Designing a nanobody against a phage tail protein

The target, a phage tail protein from Paracoccaceae, has this sequence: MKRSLMRWALTLEGPVSVPDGAGGAIAGWQARGVVHASLEPLTGREALAGAAGVSRVPYRIIVAAAPEGAPSRPGPRDRFRHGTRVFEILAVSAVGAAGQFLECRAIEEVTV

The starting binder, a nanobody of 126 residues, has this one: QVQLQESGGGLVQAGGSLTLSCAVSGLTFRFSVMGWFRQAPGKEREFVAAILSSTGSTYYTDSVKGRFTISRDNAKNTVFLQMNSLKPEDTAVYYCAALRPTSGSAISKPEDYAYWGQGTQVTVSS

Here is the predicted structure of the unmutated complex.
């Protein structure tokens, strides 16, 4: 995949564990860098209408494969951000002949 | 090369105030989750406060809530700890630290911090 197709600048955010006084739930996010990505909705504009006015739109997001352990390498507990839009990563797999790209399957929740 | 340098420590009477500063270089500061820890003689280093990089949310250990305020100035690459209503129990060496940028790092655990300052002594007399 050519880098010219990766026109979106997304902020990669990873979870951090924060004390809440009642059991240690993960509640915070750290920004780890900006990555350039292709951003493709999988079910077009008419995503599943959710109960309570929320729609969940699946995306295929492609980024360059940063080295293992690098801060900018996305993982399955991470999320991407673009302004107010958040894409929760569900799965990450290497793609391309030499594994030079990562395919991130993600979900955006949209208030309808 | 990453450098964290604390300043602002000293001797203060109980009930007094101090502001600690930590100048940071060699990191992309706006992406760094920053924390303050303290270590009293004979004790392990303990979490005091942290400020997140994504939202700027702040977290405090229970014994300092309402008395201490962590803040950051991204233009100056500096994190601060305002300490008010100081008690003798706050006497310690205070350390500035930057969180390891890995998924699931715990802001209250010193072992999850990758970079540390040299510390500044705070002594609170009764």
């Amino acid at each position: 995949m050519k880098r010219s197709l990766m026109r979106w600048a997304l902020t990669l955010e990873g979870p951090v564990s924060v004390p809440d006084g009642a059991g240690g739930a993960i509640a915070g996010w750290q920004a780890r860098g900006v990555v350039h990505a292709s951003l493709e909705p999988l079910t077009g504009r008419e995503a599943l209408a959710g109960a309570a006015g929320v729609s969940r739109v699946p995306y295929r997001i492609i980024v360059a494969a940063a080295p293992e352990g690098a801060p900018s390498r996305p993982g399955p507990r991470d999320r991407f951000r673009h302004g107010t839009r958040v894409f929760e990563i569900l799965a990450v797999s290497a793609v391309g002949a030499a594994g030079q790209f990562l395919e991130c399957r993600a979900i955006e929740e949209v208030t309808v | 090369q990453v450098q964290l340098q604390e300043s602002g420590g000293g001797l203060v009477q109980a009930g007094g105030s101090l502001t600690l500063s930590c100048a940071v270089s060699g990191l992309t500061f706006r992406f760094s989750v920053m924390g303050w820890f303290r270590q009293a003689p004979g004790k392990e280093r303990e979490f005091v406060a942290a400020i997140l990089s994504s939202t700027g949310s702040t977290y405090y250990t229970d014994s300092v809530k309402g008395r201490f305020t962590i803040s950051r100035d991204n233009a100056k690459n500096t994190v601060f700890l305002q300490m008010n209503s100081l008690k003798p129990e706050d006497t310690a060496v205070y350390y500035c630290a930057a969180l390891r940028p890995t998924s699931g790092s715990a802001i209250s655990k010193p072992e999850d911090y990758a970079y540390w300052g040299q510390g500044t002594q705070v002594t609170v007399s009764s």

Residues are numbered sequentially along each chain, without an antibody numbering scheme. The site lies mainly on two stretches of target strand, Gly14 to Pro19 and Gly28 to Val34. At the start, the binder's CDR3 loop runs beside the first, hydrogen bonding backbone to backbone with target Pro15 and Ser17. Binder Phe31 in CDR1 rests on the second, and CDR2 reaches both.

Every structure and outcome here is a computed view of the interface, and none is a laboratory measurement. Each round makes one or more changes to the binder and is compared with the incumbent, the best design up to that point.

1. Do Ser53Thr in CDR2, with Thr102Tyr and Ser105Gln in CDR3, affect how the binder holds the target? They seem to: predicted binding improves greatly. Binder residue 53 trades a hydrogen bond to the backbone of target Ala31 for one from its own backbone to target Gln30. Binder Thr102 had a backbone bond to Gln30, whereas the longer Tyr102 reaches target Gly69, lying against it and bonding to its backbone. Gln105 keeps the backbone pairing with target Ser17. The tyrosine's reach may help, but the credit cannot be divided. All three changes enter the new incumbent.

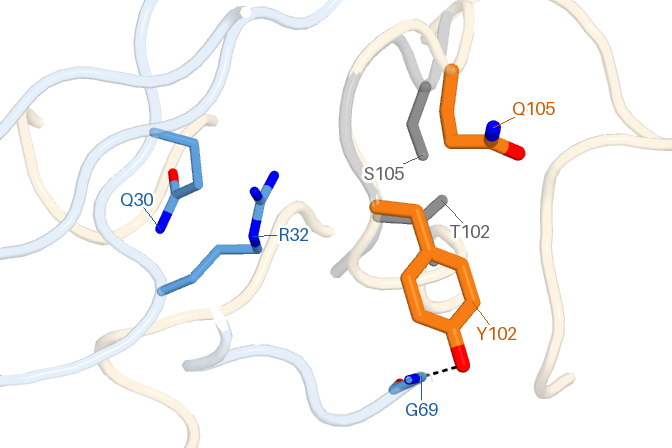
Thr102Tyr and Ser105Gln near target Gln30, Arg32 and Gly69, with old side chains in gray, new ones in orange and target residues in blue. These views use one predicted model apiece and draw its polar contacts as dashes; some don't hold up in repeat predictions, and the text doesn't count them.

2. In your opinion, does Ser32His in CDR1 push affinity up or down? Up, the prediction says. Binder Ser32 made a backbone hydrogen bond to target Gln30, while His32 only grazes Gln30 and target Ala31. The gains come nearby: the backbone of binder Arg30 and the side chain of Thr53 now bond to Gln30, and binder Leu52 settles against target Gly28. The histidine probably acts indirectly, by adjusting how the loops sit. It is carried forward.

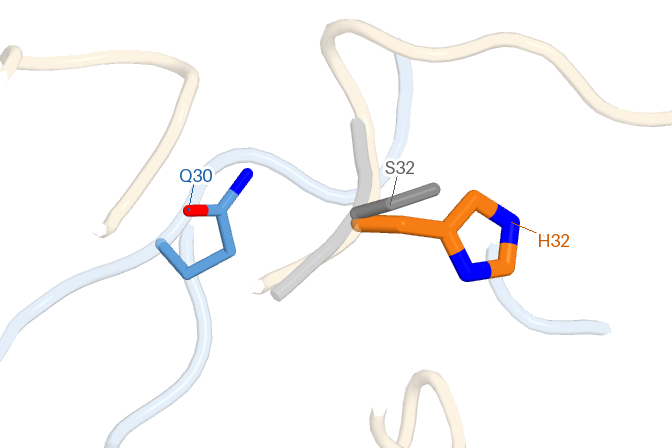
Ser32His beside target Gln30.

3. Which direction does binding move with Ser103Phe in CDR3? Sharply downward, as modelled. Binder Ser103 lies against target Pro15 and hydrogen bonds to target Arg32 and Asp78. Phenylalanine still meets Pro15 and adds contact with target Arg77, while binder Leu52 gains contact with Gln30, but the bonds to Arg32 and Asp78 vanish. A large nonpolar ring apparently makes a poor substitute for a small hydroxyl among charged neighbours. The incumbent keeps Ser103.

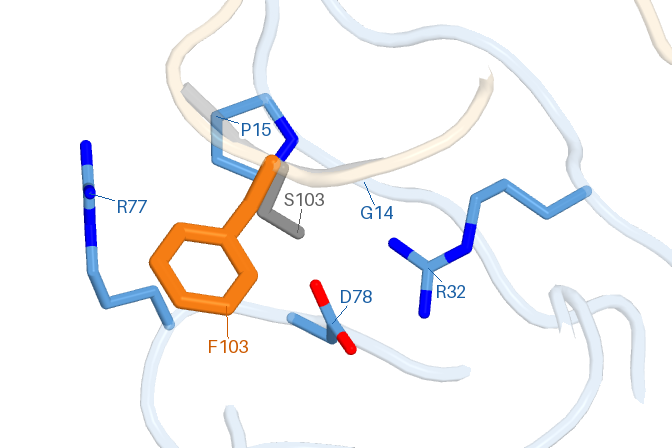
Ser103Phe among target Pro15, Arg32, Arg77 and Asp78.

4. Can you tell whether Leu99Phe and Ile107Ala, both in CDR3, alter binding? They appear to: computed binding improves. Binder Phe99 sits on target Val16, as the leucine did. Ala107 gives up the isoleucine's contacts with target Val16, Val18 and Pro19 but preserves the backbone bond to Ser17. Elsewhere, binder Val33 reaches Val16, the backbone of Ser54 bonds to target Gln30, and Arg100 bonds to the backbone of target Arg32. Binder Leu52, Pro101 and Ser103 ease away from Val16, Pro71 and Pro15 respectively. Moving bulk from 107 to 99 may let the loop seat better, though neither change is tested alone. Both join the incumbent.

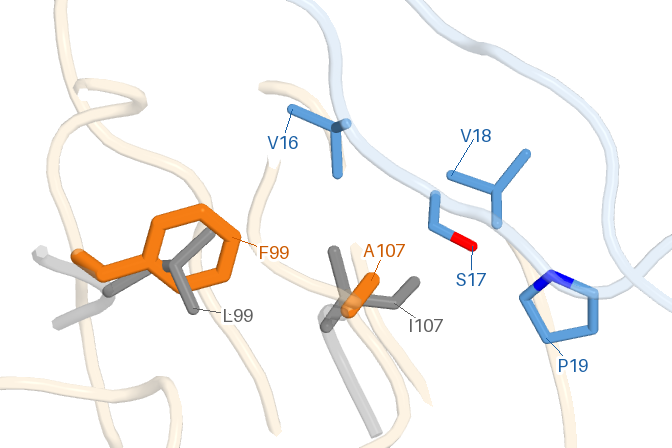
Ile107Ala and Leu99Phe along target Val16, Ser17, Val18 and Pro19.

5. Would you expect Tyr59Phe in CDR2 and Ala106Leu in CDR3 to raise or lower affinity? They lower it, by the computed estimate. Without its hydroxyl, the ring at binder position 59 keeps target Val18 but exchanges Pro19 for Ile26. Binder Leu106 presses on target Ser17 and Pro19, where alanine only brushed Ser17. More nonpolar contact is no guarantee of a gain, and the contacts do not show which change is responsible. Neither is kept.

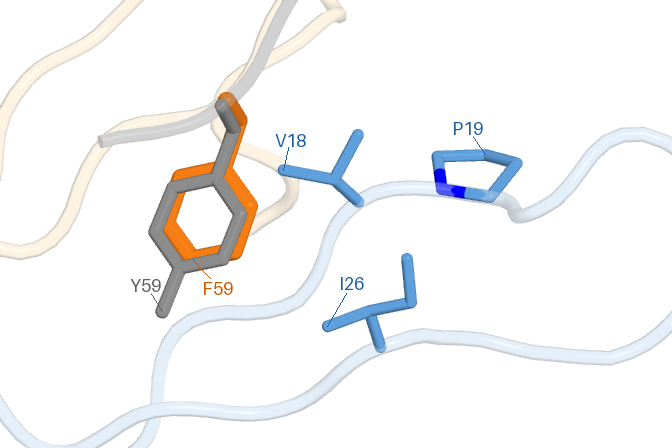
Tyr59Phe near target Val18, Pro19 and Ile26.

6. Which way does binding go with Leu52Val in CDR2? Steeply down, in the prediction. Binder Leu52 lightly touches target Val16, Gly28, Trp29 and Gln30, while the shorter valine only skims Trp29. Binder Ser54 also loses its backbone bond to Gln30. Such faint contacts hardly explain so large a drop, but leucine may fill space that holds CDR2 in position. Leu52 stays.

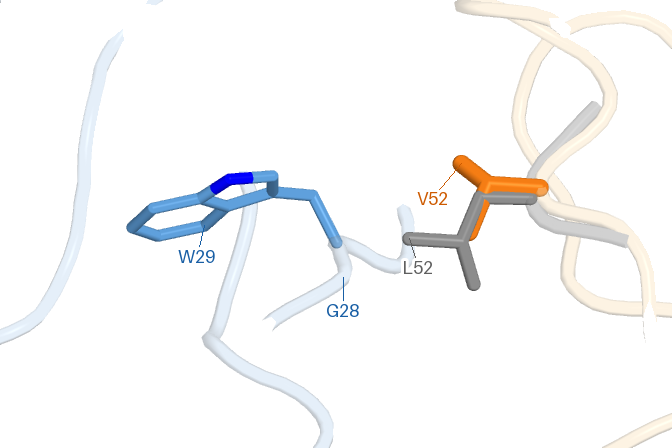
Leu52Val near target Gly28 and Trp29, with the old binder laid onto the new pose.

7. Do Phe31Tyr in CDR1 and Gln105Ser in CDR3 make a difference to binding? They seem to: predicted binding weakens greatly. In the incumbent, binder Phe31 covers target Ala31, Arg32 and Gly33, and Gln105 pairs its backbone with target Ser17. The variant cannot be placed reliably on the target, so there are no new contacts to compare. Serine at 105 made the same pairing in the starting design, which casts some suspicion on the tyrosine without settling the matter. The incumbent stands.

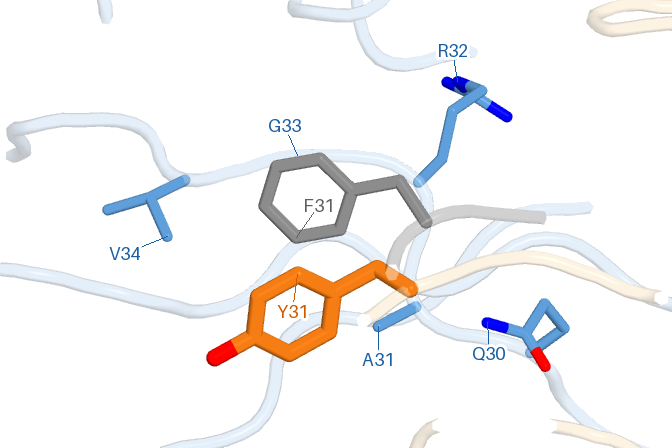
Phe31Tyr beside target Ala31, Arg32 and Gly33, with the variant laid onto the earlier design's pose.

8. What is your view of Thr53Ser in CDR2 with Pro101Arg and Ala106Asp in CDR3: affinity up or down? Far down, as computed. Binder Ser53 retains the threonine's bonding to target Gln30, and Asp106 leans on target Ser17. Binder Pro101 nestled against target Gly14, Gln30 and Arg32. Arginine there bonds to the backbone of target Pro15, but brings its positive charge close to that of Arg32. Binder Ser54 gains a bond to target Glu13, yet it and binder Arg30 lose their backbone bonds to Gln30, and Val33 leaves target Val16. Charge repulsion and the loss of proline's rigidity are plausible causes. All three changes are dropped.

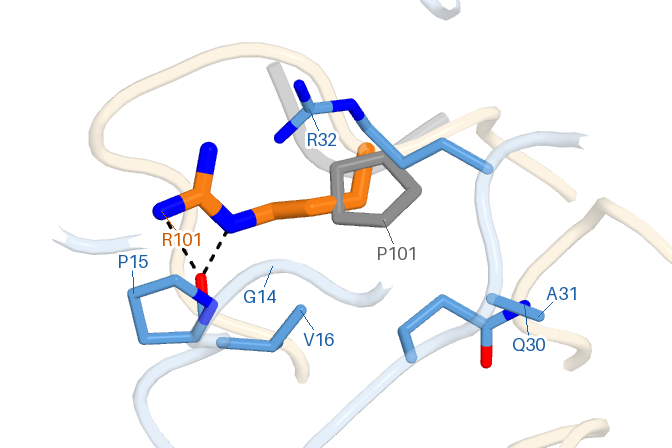
Pro101Arg among target Gly14, Pro15, Gln30 and Arg32.

9. Where does binding head with Phe31Tyr in CDR1 plus Tyr102Phe and Gly104Arg in CDR3? A long way downward, the model suggests, and no dependable pose emerges. In the incumbent, binder Phe31 lies over target Ala31 to Gly33, Tyr102 now rests on target Arg32 and Pro71, and Gly104 skims target Pro15 and Arg77. An arginine at 104 could crowd that spot or repel Arg77, but this is conjecture with three changes at once. None is adopted.

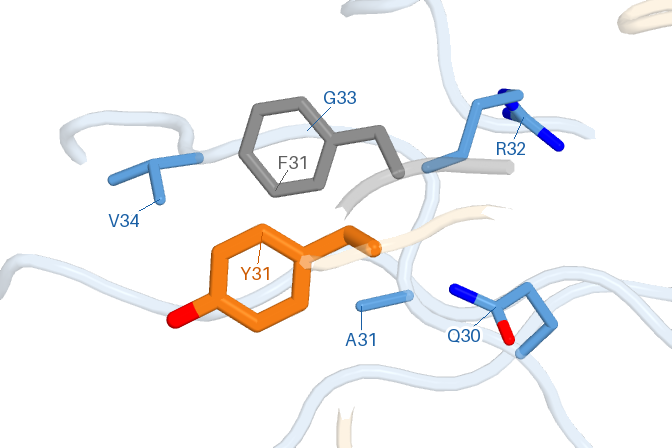
Phe31Tyr near target Gln30 to Val34, with the variant laid onto the earlier design's pose.

10. Does Gln105His in CDR3, on its own, affect binding? It appears to: modelled binding becomes much weaker, and the binder's placement turns uncertain. Binder Gln105 bonds to target Ser17 through its backbone, which histidine could in principle do too, so the contacts leave the result unexplained. Serine and glutamine have each supported that pairing, and perhaps a rigid ring fits less easily. The incumbent retains Gln105.

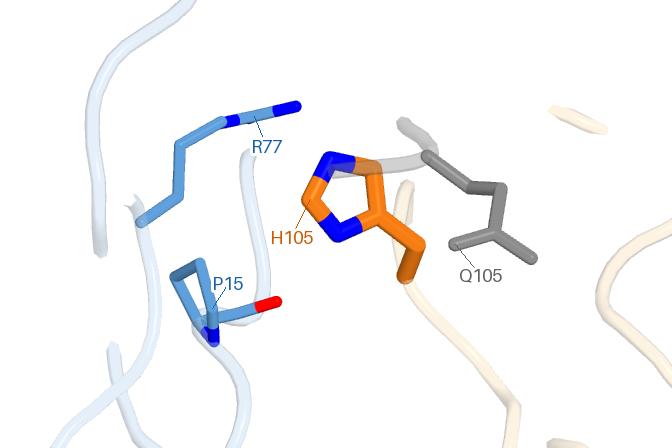
Gln105His near target Pro15 and Arg77.

11. Would you say Ala106Lys and Ala107Leu in CDR3 send affinity up or down? Down, and by a wide predicted margin. Binder Lys106, like alanine, hardly meets target Ser17. Leu107 keeps the backbone bond to Ser17 and adds contact with target Val16. However, the binder shifts on the target, parting its Val33 from Val16 and its Tyr59 from target Pro19. Extra bulk along this strand may displace contacts that matter more. Both alanines remain.

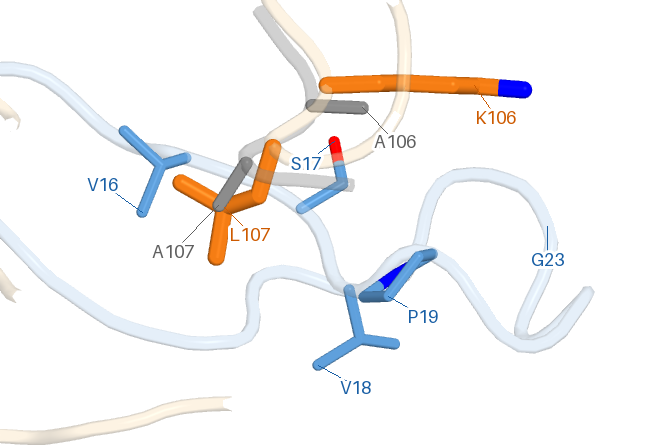
Ala107Leu and Ala106Lys along target Val16 to Pro19.

12. In which direction do Arg30His and Val33Ile in CDR1, with Ala107Phe in CDR3, move binding? Strongly downward, by prediction, leaving no trustworthy arrangement of the complex. In the incumbent, the backbone of binder Arg30 bonds to target Gln30, Val33 fits against target Val16 and Gln30, and the backbone of Ala107 bonds to target Ser17. Crowding at 33 or 107 would be consistent with rounds 4 and 11, though no single change can be blamed. The incumbent holds.

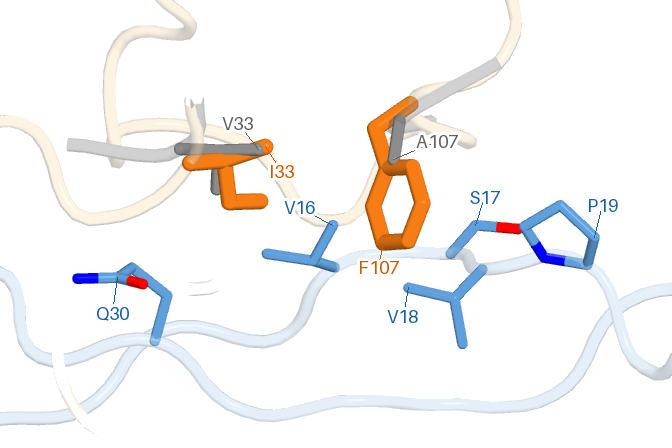
Ala107Phe and Val33Ile near target Val16, Ser17, Val18 and Gln30, with the variant laid onto the earlier design's pose.

13. Is binding affected when Phe31Tyr, Thr53Ser and Pro101Arg, one in each CDR, come together? It seems so: computed binding falls greatly. Binder Tyr31 keeps target Ala31 and Gly33 but loses Arg32. Ser53 bonds to the backbone of target Ala31 instead of to Gln30. Arg101 bonds to the backbone of Arg32 but lacks the proline's snug contacts. As in round 8, binder Ser54 gains target Glu13, the backbone bonds from Arg30 and Ser54 to Gln30 go, and Val33 leaves target Val16. That repeat points toward the shared changes at 53 and 101, and since no charge conflict appears here, losing proline may matter more than repulsion. Nothing is carried forward.

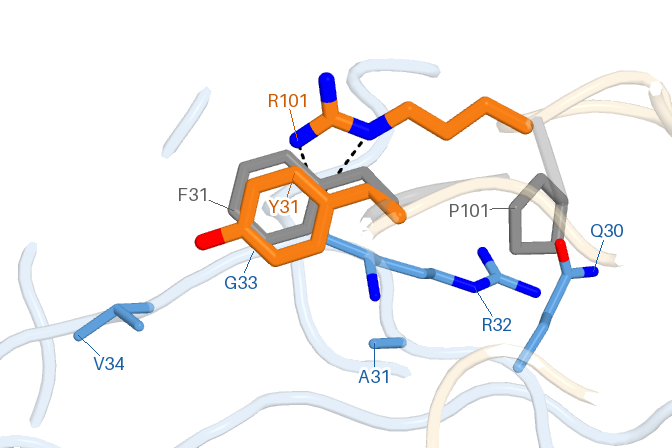
Pro101Arg and Phe31Tyr near target Gln30 to Gly33, with the old binder laid onto the new pose.

14. How do you judge Tyr102Gln in CDR3: does it push affinity up or down? In neither direction, it seems, as the prediction is about the same. Binder Tyr102 rests on target Arg32 and Pro71, whereas Gln102 makes a backbone hydrogen bond to Arg32. Binder Pro101 loses touch with target Gly14. The new bond may offset the lost packing, which suggests that an aromatic ring is not essential here. With no clear gain, Tyr102 stays.

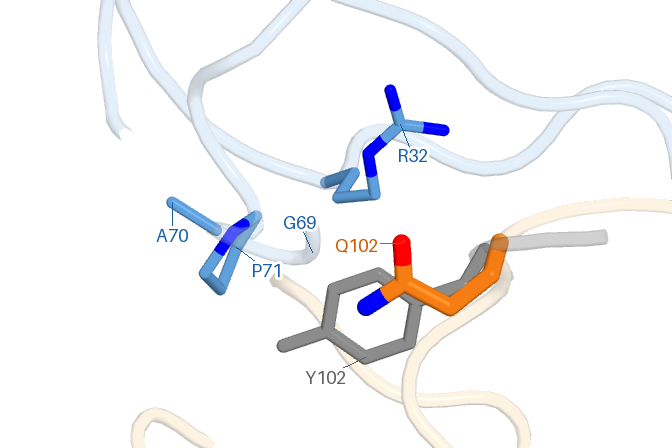
Tyr102Gln near target Arg32, Gly69 and Pro71.

15. Which way do Phe31Leu in CDR1 and Pro101Asp in CDR3 take binding? Far downward, as modelled, with no credible pose to inspect. Both binder residues ordinarily lie against target Arg32, and Pro101 also meets target Gly14 and Gln30. Aspartate might be expected to attract Arg32, but any such benefit fails to rescue a variant lacking both the flat ring and the rigid proline. The incumbent is unchanged.

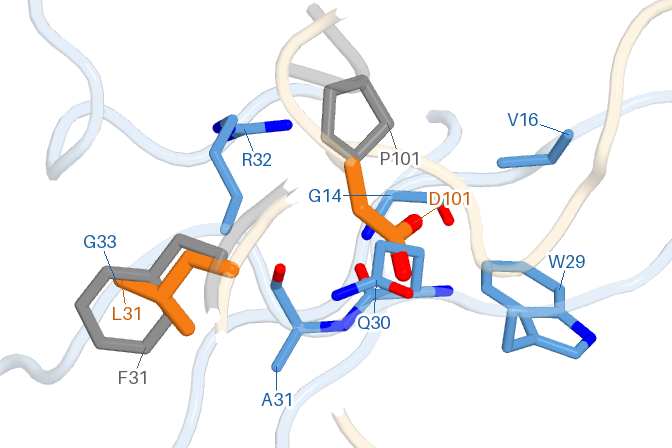
Pro101Asp and Phe31Leu near target Gly14, Gln30, Ala31 and Arg32, with the variant laid onto the earlier design's pose.

16. Do Val33Pro in CDR1 and Tyr102Phe in CDR3 have any effect on binding? Apparently they do: predicted binding is much weaker. Binder Pro33 keeps target Gln30 but loses Val16, which binder Leu52 picks up. Phe102 only glances off target Arg32 and Gly69. Binder Arg100 lets go of Arg32, and Ser54 loses its backbone bond to Gln30. Because position 102 tolerates glutamine, a proline distorting the backbone at 33 is a reasonable suspect, although phenylalanine is not cleared. Neither change survives.

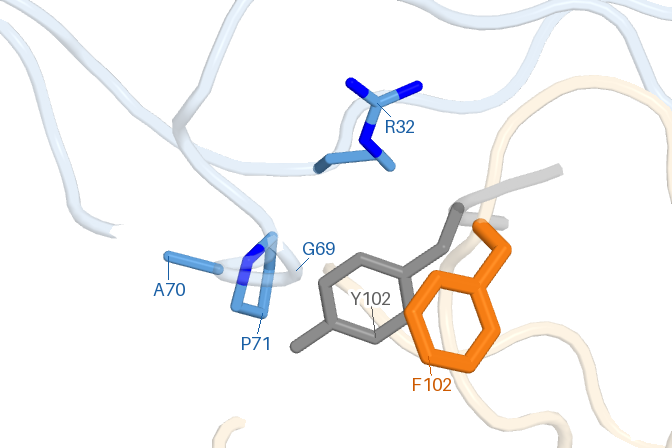
Tyr102Phe near target Arg32, Gly69 and Pro71.

17. Do you think Phe31Ile in CDR1 moves affinity up or down? Steeply down, by the computed account, and the binder finds no convincing position. This change stands alone, so the loss belongs to position 31. Binder Phe31 spreads across target Ala31, Arg32 and Gly33, a flat patch that a branched side chain probably covers poorly. Since variants with leucine or tyrosine also fare badly, the patch may want a ring without a polar tip. Phe31 stays.

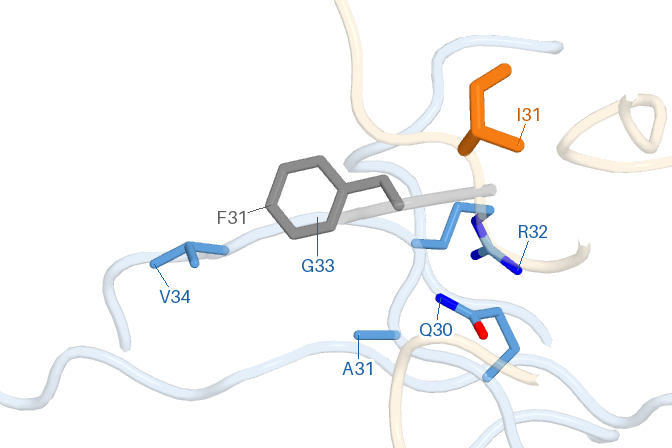
Phe31Ile beside target Ala31, Arg32 and Gly33, with the variant laid onto the earlier design's pose.

The best design overall is the incumbent from round 4, carrying Ser32His, Ser53Thr, Leu99Phe, Thr102Tyr, Ser105Gln and Ile107Ala. It is predicted to bind far better than the start, and its interface is modelled with confidence.

Its sequence is: QVQLQESGGGLVQAGGSLTLSCAVSGLTFRFHVMGWFRQAPGKEREFVAAILTSTGSTYYTDSVKGRFTISRDNAKNTVFLQMNSLKPEDTAVYYCAAFRPYSGQAASKPEDYAYWGQGTQVTVSS

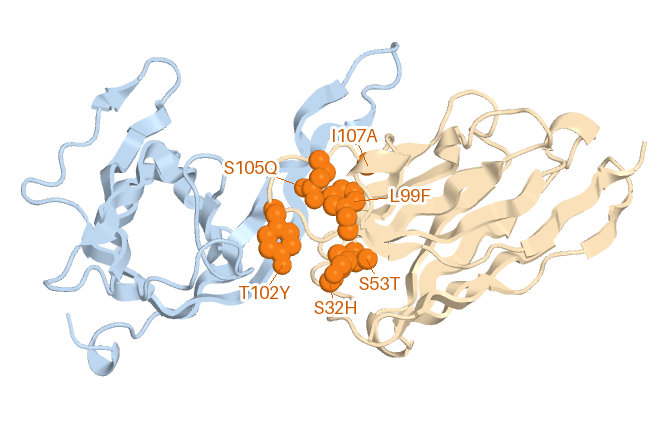
The whole final complex, with the target in pale blue, the binder in pale orange and the side chains that differ from the start as orange spheres.

On the target's Gln30 to Gly33 stretch, the predictions favor a flat ring at binder Phe31, a rigid Pro101, and hydrogen bonds to Gln30 from the backbone of Arg30 and the small polar Thr53 and Ser54. His32 and Leu52 seem to support that arrangement with little direct contact. Binder Arg100 holds target Arg32, and position 102 beside it accepts tyrosine or glutamine.

On the other strand, they favor nonpolar Val33 and Phe99 against target Val16, Tyr59 against Val18 and Pro19, and backbone bonds from Gln105 and Ala107 to Ser17, with small alanines at 106 and 107.

The clearest changes to avoid, each predicted to be costly by itself, are isoleucine at binder position 31, valine at 52, phenylalanine for the small polar Ser103, and histidine at 105. With less certainty, because those changes come in combinations, the predictions also discourage other replacements for Phe31, altering Val33, putting a charge in place of Pro101, and adding bulk at 104, 106 or 107.